Interviewer: The target is the cAMP-binding domain of a Nostoc protein, either CRP or a regulatory subunit of cAMP-dependent protein kinases.

Target sequence: MSLNKNALDQPANHLLATLPASDYERLVPHLKLVLLSSRQILHEAGERIAQVYFPNKAVVSIITTMEDGSTVEAGLVSNEGMVGIPVILGDNITTTTALVQIPDSAMQMDADILRSEFNRGTALQSVLLRYVQGMYTKESEF

Starting minibinder: SKKLKVYKDGKEIEEKSFEDNEVTVEVDGVDILRKDAIKGKNVEINAFDKNGKPIDAIKDATATDNKITLTIEDSDDEEHTIILEEQ

Predicted starting complex, target first:
Amino acid sequence: MSLNKNALDQPANHLLATLPASDYERLVPHLKLVLLSSRQILHEAGERIAQVYFPNKAVVSIITTMEDGSTVEAGLVSNEGMVGIPVILGDNITTTTALVQIPDSAMQMDADILRSEFNRGTALQSVLLRYVQGMYTKESEF
Amino acid sequence: SKKLKVYKDGKEIEEKSFEDNEVTVEVDGVDILRKDAIKGKNVEINAFDKNGKPIDAIKDATATDNKITLTIEDSDDEEHTIILEEQ
């Protein structure tokens, strides 16, 4: 099922919903709908990211550890984003921990497959790069 | 063994026993796989057509303690509410 013309057939995650139907259809066989648990750790700082997530109703907190050992929330990932950005930036070892803040639905896929699809240089690449750029722009505005 | 009650639009249509961490139920020509993750605490939900091909039939999903509520689209583009309730 590609992105369709009625509202009930659109992906609940807005990042996926912006993809052209051909790009989204290539991802569909690799996307798994998952129901995330409260306080579930999706990846820990220093670990290889094996899975990426596109939240639908779930909300994920991105936590960084400061040099003094304290932790701060560096951001939240909701249905407008993706958990696992290091995968497309080159090295899939994360410096942050992703922790489920609001348990609910997300799409999950293998990180290696996402990276392979990203490297095809299609609309998926442009959409994800714009998402990353938007993250930096929002931070610089404050 | 575990039991799963399946509701379609508020009406129980099936009760199915399963022993492993996964179970498949068929609703309106869509096979819905429910699978507990081996690592972590999440539950995986996937939809397949009658030929076993993955399809984008699940339009919304939410979970509470023992209940998964899905919005699915059948082959006629009609929306249905499916509840999977673990006993």
């Amino acid at each position: 099922m590609s992105l369709n013309k009625n509202a009930l057939d659109q992906p609940a995650n807005h990042l996926l919903a912006t993809l052209p139907a051909s790009d989204y259809e290539r991802l569909v066989p690799h996307l798994k709908l998952v129901l995330l648990s409260s306080r579930q750790i999706l990846h820990e700082a220093g670990e290889r990211i094996a899975q990426v997530y596109f939240p639908n109703k779930a909300v994920v907190s991105i936590i960084t550890t400061m040099e003094d050992g304290s932790t701060v929330e560096a951001g939240l990932v909701s249905n407008e984003g993706m958990v696992g950005i290091p995968v497309i930036l080159g090295d899939n070892i994360t410096t942050t921990t992703a922790l489920v803040q609001i348990p609910d639905s997300a799409m999950q896929m293998d990180a290696d497959i996402l990276r392979s699809e990203f490297n095809r240089g299609t609309a998926l690449q442009s959409v994800l790069l714009r998402y990353v750029q938007g993250m930096y722009t929002k931070e610089s505005e404050f | 063994s575990k039991k799963l009650k399946v509701y379609k639009d508020g009406k129980e249509i099936e009760e199915k026993s399963f022993e492993d961490n996964e179970v498949t139920v068929e609703v309106d020509g869509v096979d819905i796989l429910r699978k507990d993750a081996i690592k972590g605490k999440n539950v995986e939900i996937n939809a397949f057509d009658k030929n076993g091909k993955p399809i984008d039939a699940i339009k919304d999903a939410t979970a509470t303690d023992n209940k998964i509520t899905l919005t699915i689209e059948d082959s006629d583009d009609e929306e249905h509410t499916i509840i999977l309730e673990e006993q």

Designer: Every structure and outcome here is computed, and none has been measured.

Interviewer: The first round makes N42I/E44Y/A61H in the binder. What do the old residues touch?

Designer: That is unknown, because the starting design has no reliable placement on the target. The variant ranks lower and is no easier to place, so contacts offer no explanation.

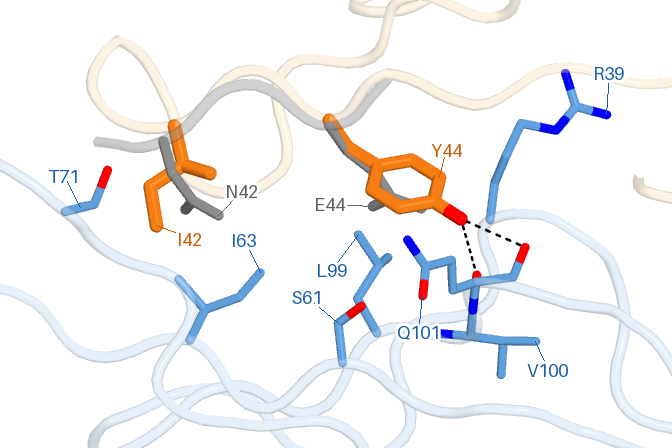
N42I/E44Y near target R39, L99 and V100, with the old binder overlaid on the new pose; old side chains are gray, new ones orange and target residues blue. Each close-up shows one of several predicted models, with close polar atoms joined by dashes; the text goes by what most predictions agree on, which may be fewer bonds.

Interviewer: What about A61S/A63V/E79I, again at strand positions without known partners?

Designer: It is inferior to the start by the score. Adding a hydroxyl and branched hydrophobic side chains yields no dependable pose.

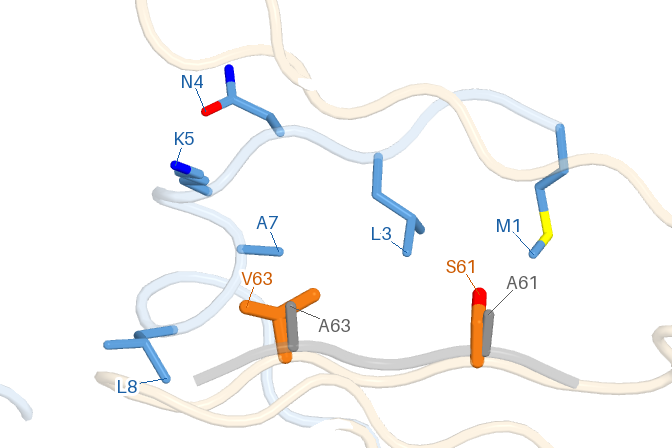
A61S/A63V near target L3, N4 and L8, with the old binder overlaid on the new pose.

Interviewer: And A61L/E79A, enlarging that alanine and removing that acid?

Designer: This ranks lower too, with the binder's position still uncertain.

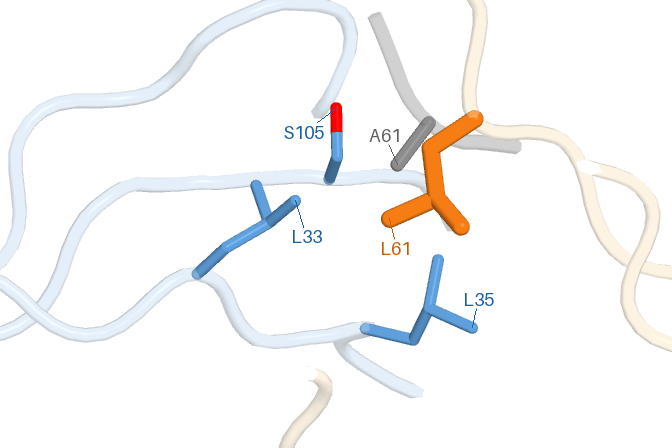
A61L with target L33, L35 and S105.

Interviewer: Suppose A61L comes with E44V instead.

Designer: The score puts it below the start. These greasier side chains establish no trustworthy interface.

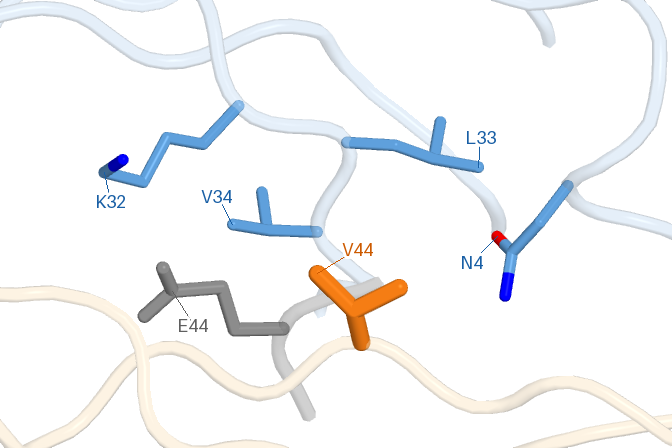
E44V with target K32, L33 and V34.

Interviewer: V43W/T62M/A63Y puts bulky groups at strand positions with no established contacts. How does it fare?

Designer: It ranks lower, again without a credible pose. The starting design remains the running best.

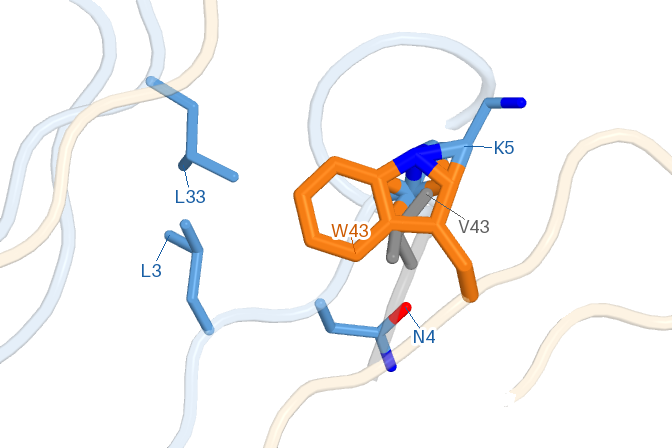
V43W near target L3, K5 and L33, with the old binder overlaid on the new pose.

Interviewer: Next is K41V/N42Q/A63Q, in the same strands, with the old partners still unknown.

Designer: It ranks far higher and becomes the running best, with a well-defined pose. Binder V41 hydrogen bonds through its backbone to target S37 and rests against target Q40. Binder Q42 lies across target V34 and L36 and hydrogen bonds to Q40, while binder Q63 meets target L35.

The binder's strand now pairs with the target's. Valine suits strands, and glutamine reaches farther than asparagine, which may help, though no replacement can be credited alone.

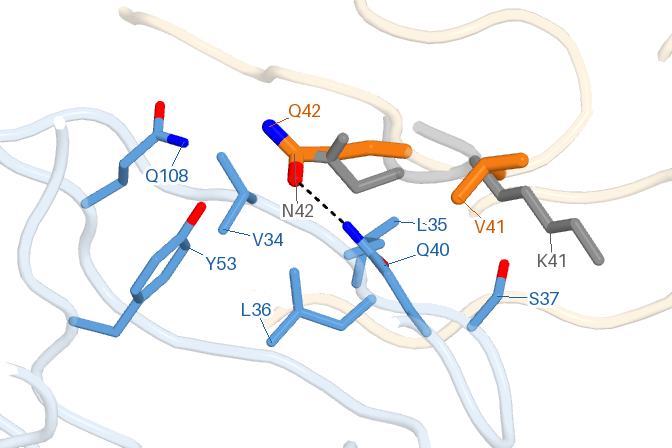
N42Q/K41V with target V34, L36, S37 and Q40.

Interviewer: Then I38N/V43I. Binder I38, in a loop, grazes target Q40, and V43 pairs with target L35's backbone and leans on its side chain.

Designer: The result is superior by the score, and both are carried forward. Each keeps its contacts, but new hydrogen bonds join binder Q42 to target Q108, binder T62 to target D104, and binder Q63 to target L36's backbone. Binder D56 lets go of target Y24 and V28. Isoleucine's extra carbon may seat the strand better, although I38N could also contribute.

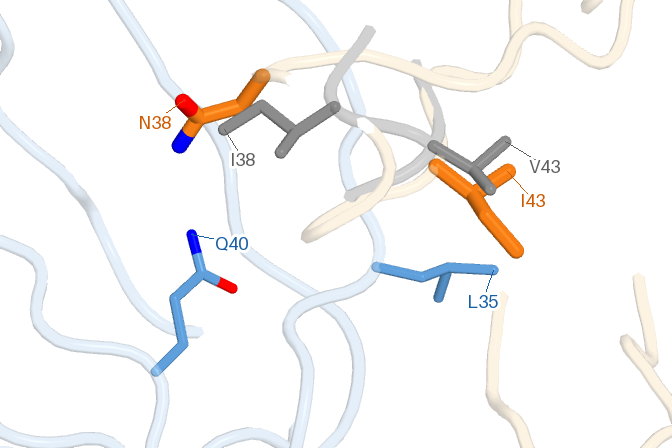
V43I/I38N with target L35 and Q40.

Interviewer: How about D56I/I68L? Binder D56 now has no consistent partner, and I68 sits against target L35.

Designer: That ranks far lower, and the pose becomes unreliable. Leucine branches differently from isoleucine and may fit L35 poorly, but the new hydrophobic loop residue could equally be responsible.

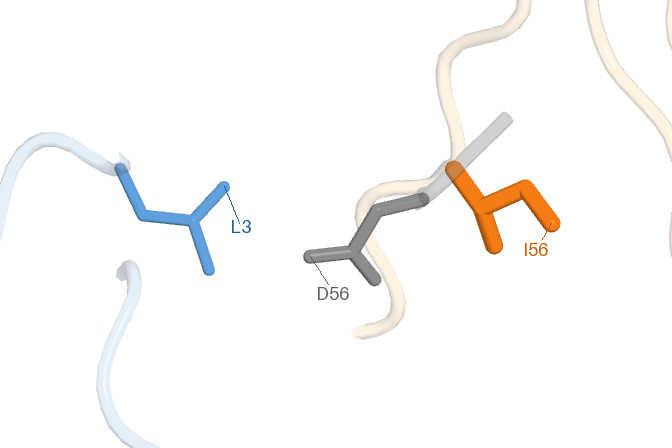
D56I near target L3, with the variant overlaid on the earlier pose.

Interviewer: Consider I43F/E44L/E73P. Binder I43 pairs with target L35, E44 brushes target K32, L33 and V34, and E73 lies near the like-charged target D9.

Designer: By the score it is far inferior, and no convincing pose survives. Proline lacks the backbone NH that strand pairing uses, so it may disturb the binder's sheet. Phenylalanine may also crowd L35.

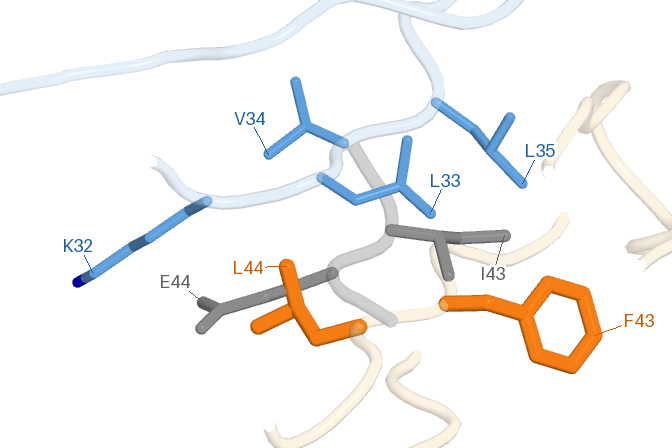
E44L/I43F with target K32 through L35, the variant overlaid on the earlier pose.

Interviewer: Now I45Q/Q63S/I68L. Binder I45 pairs with and leans on target L33, and I68 touches target L35. Binder Q63 contacts target L35, L36, P103 and D104.

Designer: It ranks far lower and cannot be placed with confidence. A polar group at 45 and a short one at 63 plausibly leave the target's leucines poorly covered.

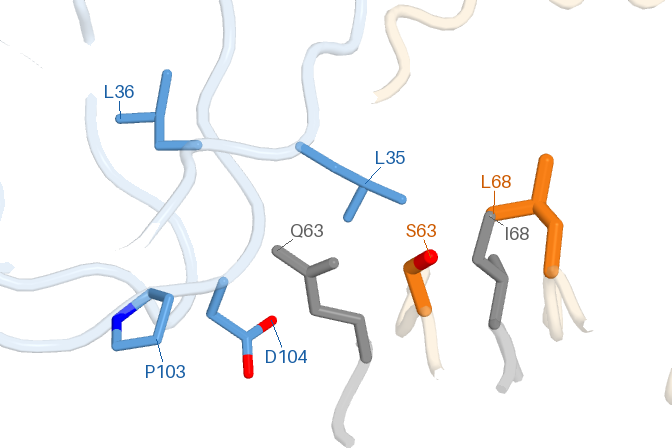
Q63S/I68L with target L35, L36, P103 and D104.

Interviewer: What does I43L/E44T do, at the binder positions facing target L35 and skimming K32 through V34?

Designer: It falls far below the running best. Binder L43 still pairs with L35, and T44 grazes L33 and V34, but the pose shifts. Binder K59 loses its salt bridge to target D9, and binder Q63 leaves target D104. A small change in shape here may be enough to misalign the neighboring strand.

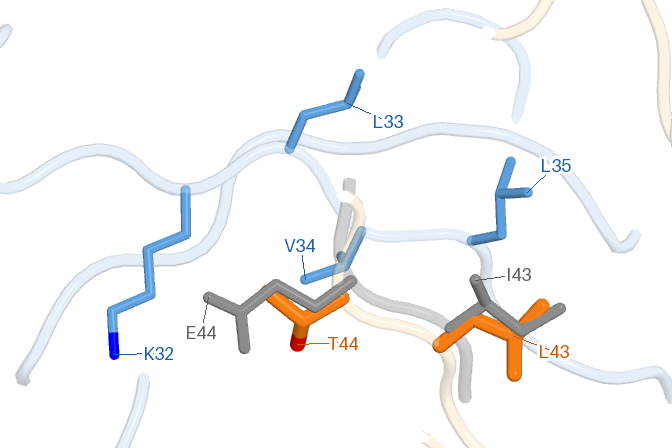
I43L/E44T with target K32 through L35.

Interviewer: Take Q42S/I45F/T62I. Binder Q42 reaches target V34, L36, Q40 and Q108, and I45 covers target L33. Binder T62 touches target K57 and hydrogen bonds to target D104.

Designer: The variant is far inferior by the score, with no dependable placement. Serine probably cannot span glutamine's partners, and the ring at 45 may be too large, but their effects are not separated.

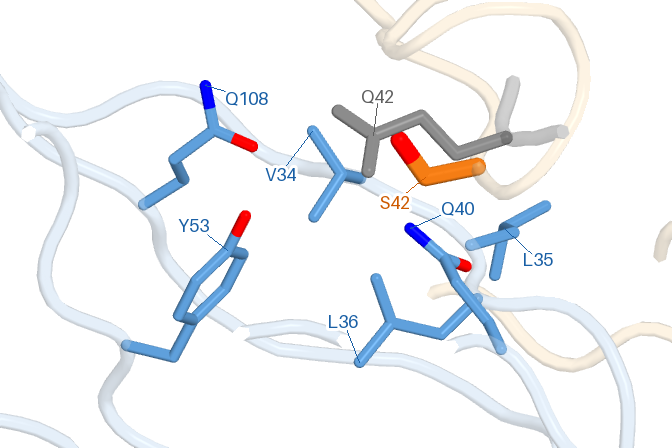
Q42S with target V34, L36, Q40 and Q108, the variant overlaid on the earlier pose.

Interviewer: And V41A/Q63F/E79D? Binder V41 meets target S37 and Q40, Q63 hydrogen bonds to target L36 and D104, and E79 has no lasting contact.

Designer: It ranks far lower. Binder A41 keeps valine's partners, and F63 lies against target L35, P103 and D104, but without glutamine's hydrogen bonds. Those from binder A61 to target S105 and binder T62 to D104 also disappear. Gains elsewhere, including a salt bridge from binder E44 to target K32, do not compensate. The ring may be pushing its strand out of position.

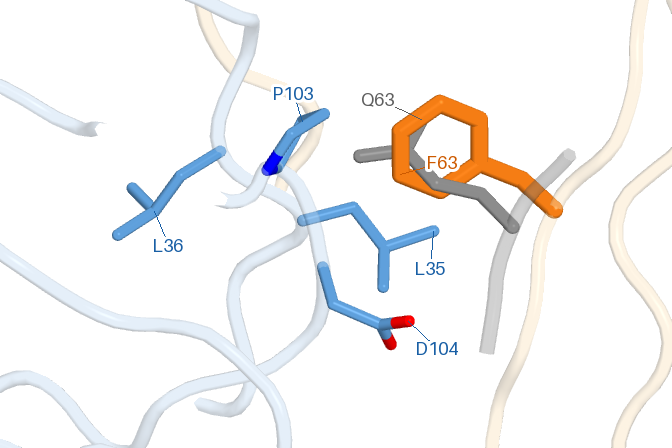
Q63F with target L35, L36, P103 and D104.

Interviewer: Next, I43V/E44K/Q63A shortens the binder side chains flanking target L35 and reverses the charge beside target K32.

Designer: This is far inferior by the score, and the placement turns uncertain. Thinner cover over L35 and repulsion from K32 are both plausible causes.

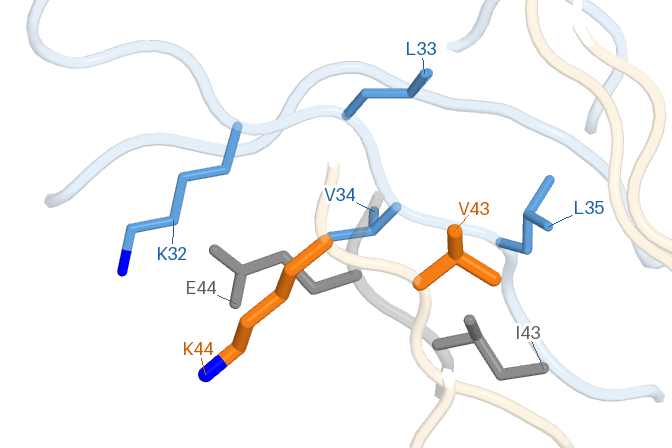
E44K/I43V with target K32 through L35, the variant overlaid on the earlier pose.

Interviewer: What about Q42E/Q63Y/E73Q? Binder Q42 hydrogen bonds to target Q40 and Q108, Q63 to target L36 and D104, and E73 sits near target D9.

Designer: It ranks far lower. Binder E42 retains glutamine's contacts, and Q73 removes the like-charge pairing. However, the pose moves, and binder Y63 touches target L35 and S37 while leaving P103 and D104. An aromatic at 63 again seems awkward, though the new charge at 42 may also cost something.

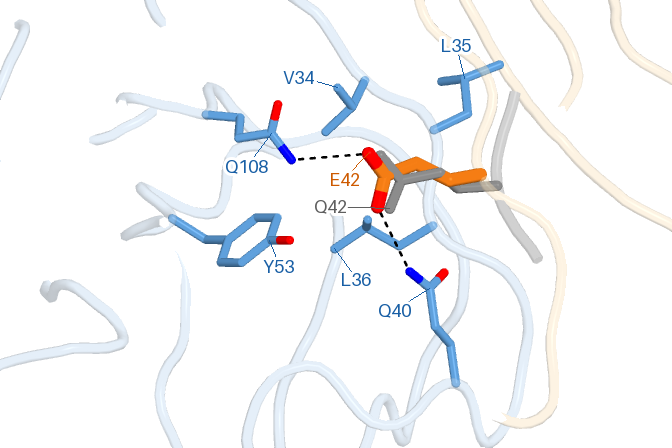
Q42E with target V34, L36, Q40 and Q108.

Interviewer: Suppose I43V/E44K is made alone, beside target L35 and K32, with binder Q63 left in place.

Designer: Once more it ranks far lower and has no reliable pose, so the drop does not require Q63A. Valine at 43 supported a pose earlier, which makes lysine near target K32 the likelier culprit.

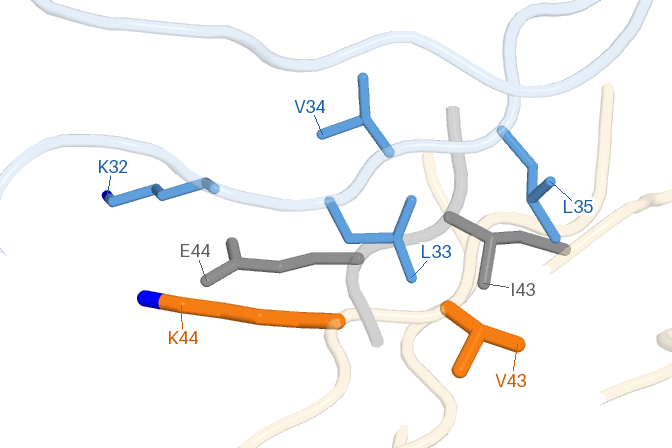
I43V/E44K with target K32, L33, V34 and L35, the variant overlaid on the earlier pose.

Interviewer: Then E44R/K59L/E73L. Binder E44 skims target K32 through V34, K59 forms a salt bridge with target D9, and E73 lies near that same aspartate.

Designer: The score places it far beneath the running best, and the pose is unresolved. Positive charge near K32 and the loss of D9's partner may outweigh any relief from removing E73's charge.

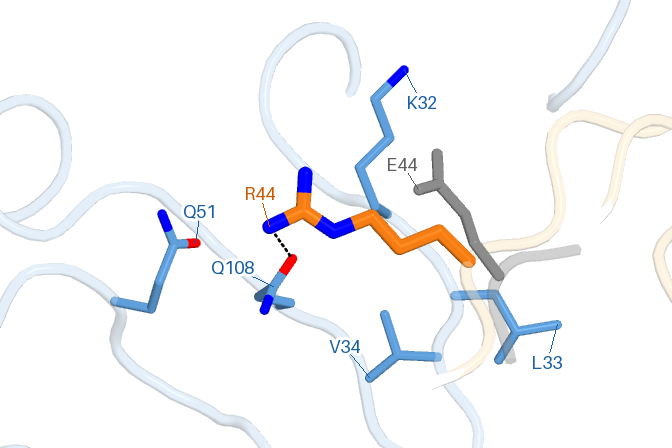
E44R with target K32, V34, Q51 and Q108.

Interviewer: How does I45L/T62S/Q63I fare? Binder I45 covers target L33, T62 meets target K57 and D104, and Q63 contacts target L35, L36, P103 and D104.

Designer: It ranks higher and becomes the running best. Binder L45 keeps its backbone pairing with L33 and now touches L35 too. Binder I63 rests on L35 and D104, keeping its backbone hydrogen bond to D104, while S62 stays against K57.

The hydrogen bonds from 62 to D104 and from 63 to L36 are gone, so neither appears essential. Better hydrophobic enclosure of L35 may explain the gain, though the replacements share the credit.

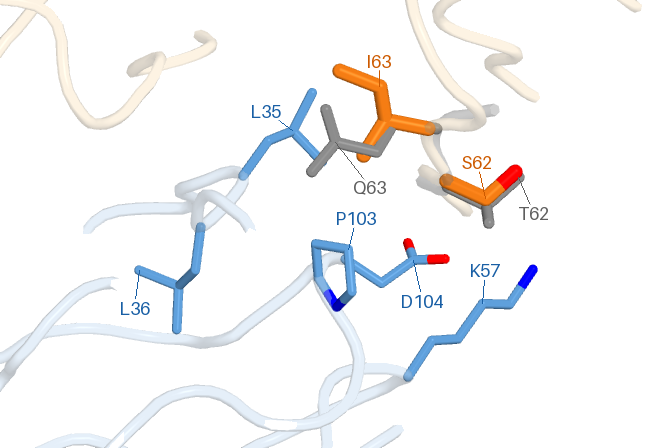
Q63I/T62S with target L35, L36, K57, P103 and D104.

Interviewer: And N38Q/L45E/D56L? Binder N38 grazes target Q40, L45 covers target L33 and L35, and D56 is near the like-charged target D9.

Designer: It is far inferior by the score. The binder adopts a different pose, with E45 hydrogen bonding to target S2, Q38 skimming target A50, Q51, Y53 and Q108, and L56 finding no regular partner. Burying a charge against leucines is costly, which probably helps drive the move.

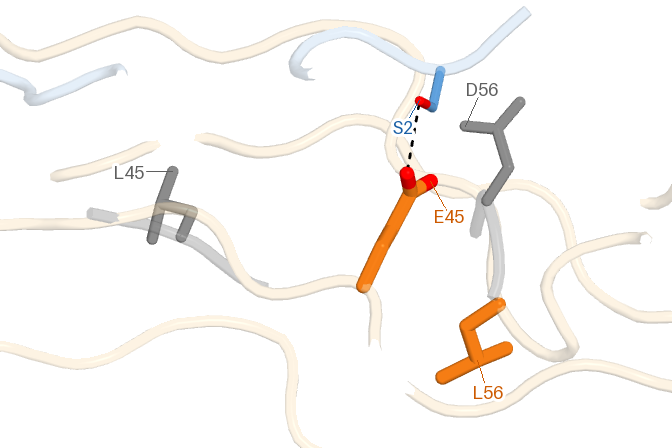
L45E/D56L near target S2, with the old binder overlaid on the new pose.

Interviewer: Which design is best overall?

Designer: The one carrying I38N/K41V/N42Q/V43I/I45L/T62S/A63I. It ranks far higher than the start and has a confidently predicted interface.

Final sequence: SKKLKVYKDGKEIEEKSFEDNEVTVEVDGVDILRKDANKGVQIELNAFDKNGKPIDAIKDASITDNKITLTIEDSDDEEHTIILEEQ

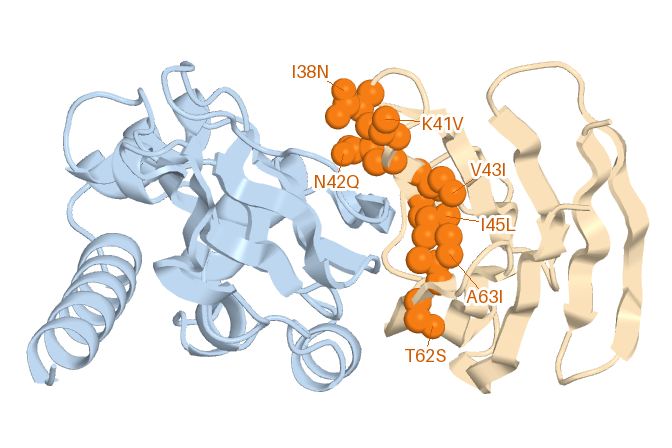
The whole final complex, with the target pale blue, the binder pale orange and side chains that differ from the start as orange spheres.

Interviewer: What does this target want from a binder?

Designer: The predictions favor a strand whose backbone at binder 41, 43 and 45 pairs with target S37, L35 and L33. Medium-sized aliphatic side chains cover the target's leucines: binder I43, L45, I63 and I68 surround L35, while binder L45, I58 and A61 meet L33. Binder V41 rests on target Q40, and binder 42 favors glutamine, long enough to cross target V34 and L36 and hydrogen bond to Q40 and Q108.

Alongside, the backbones of binder 61 and 63 hydrogen bond to target S105 and D104. Binder K59 and D60 complement the charges of target D9 and K57.

The predictions disfavor aromatics at binder 43, 45 and 63, polar or charged groups at 45, and positive charge at 44, where glutamate is best kept. Even isoleucine-to-leucine swaps at 43 and 68 call for caution. Because replacements always came in groups, these preferences are inferences about predicted binding.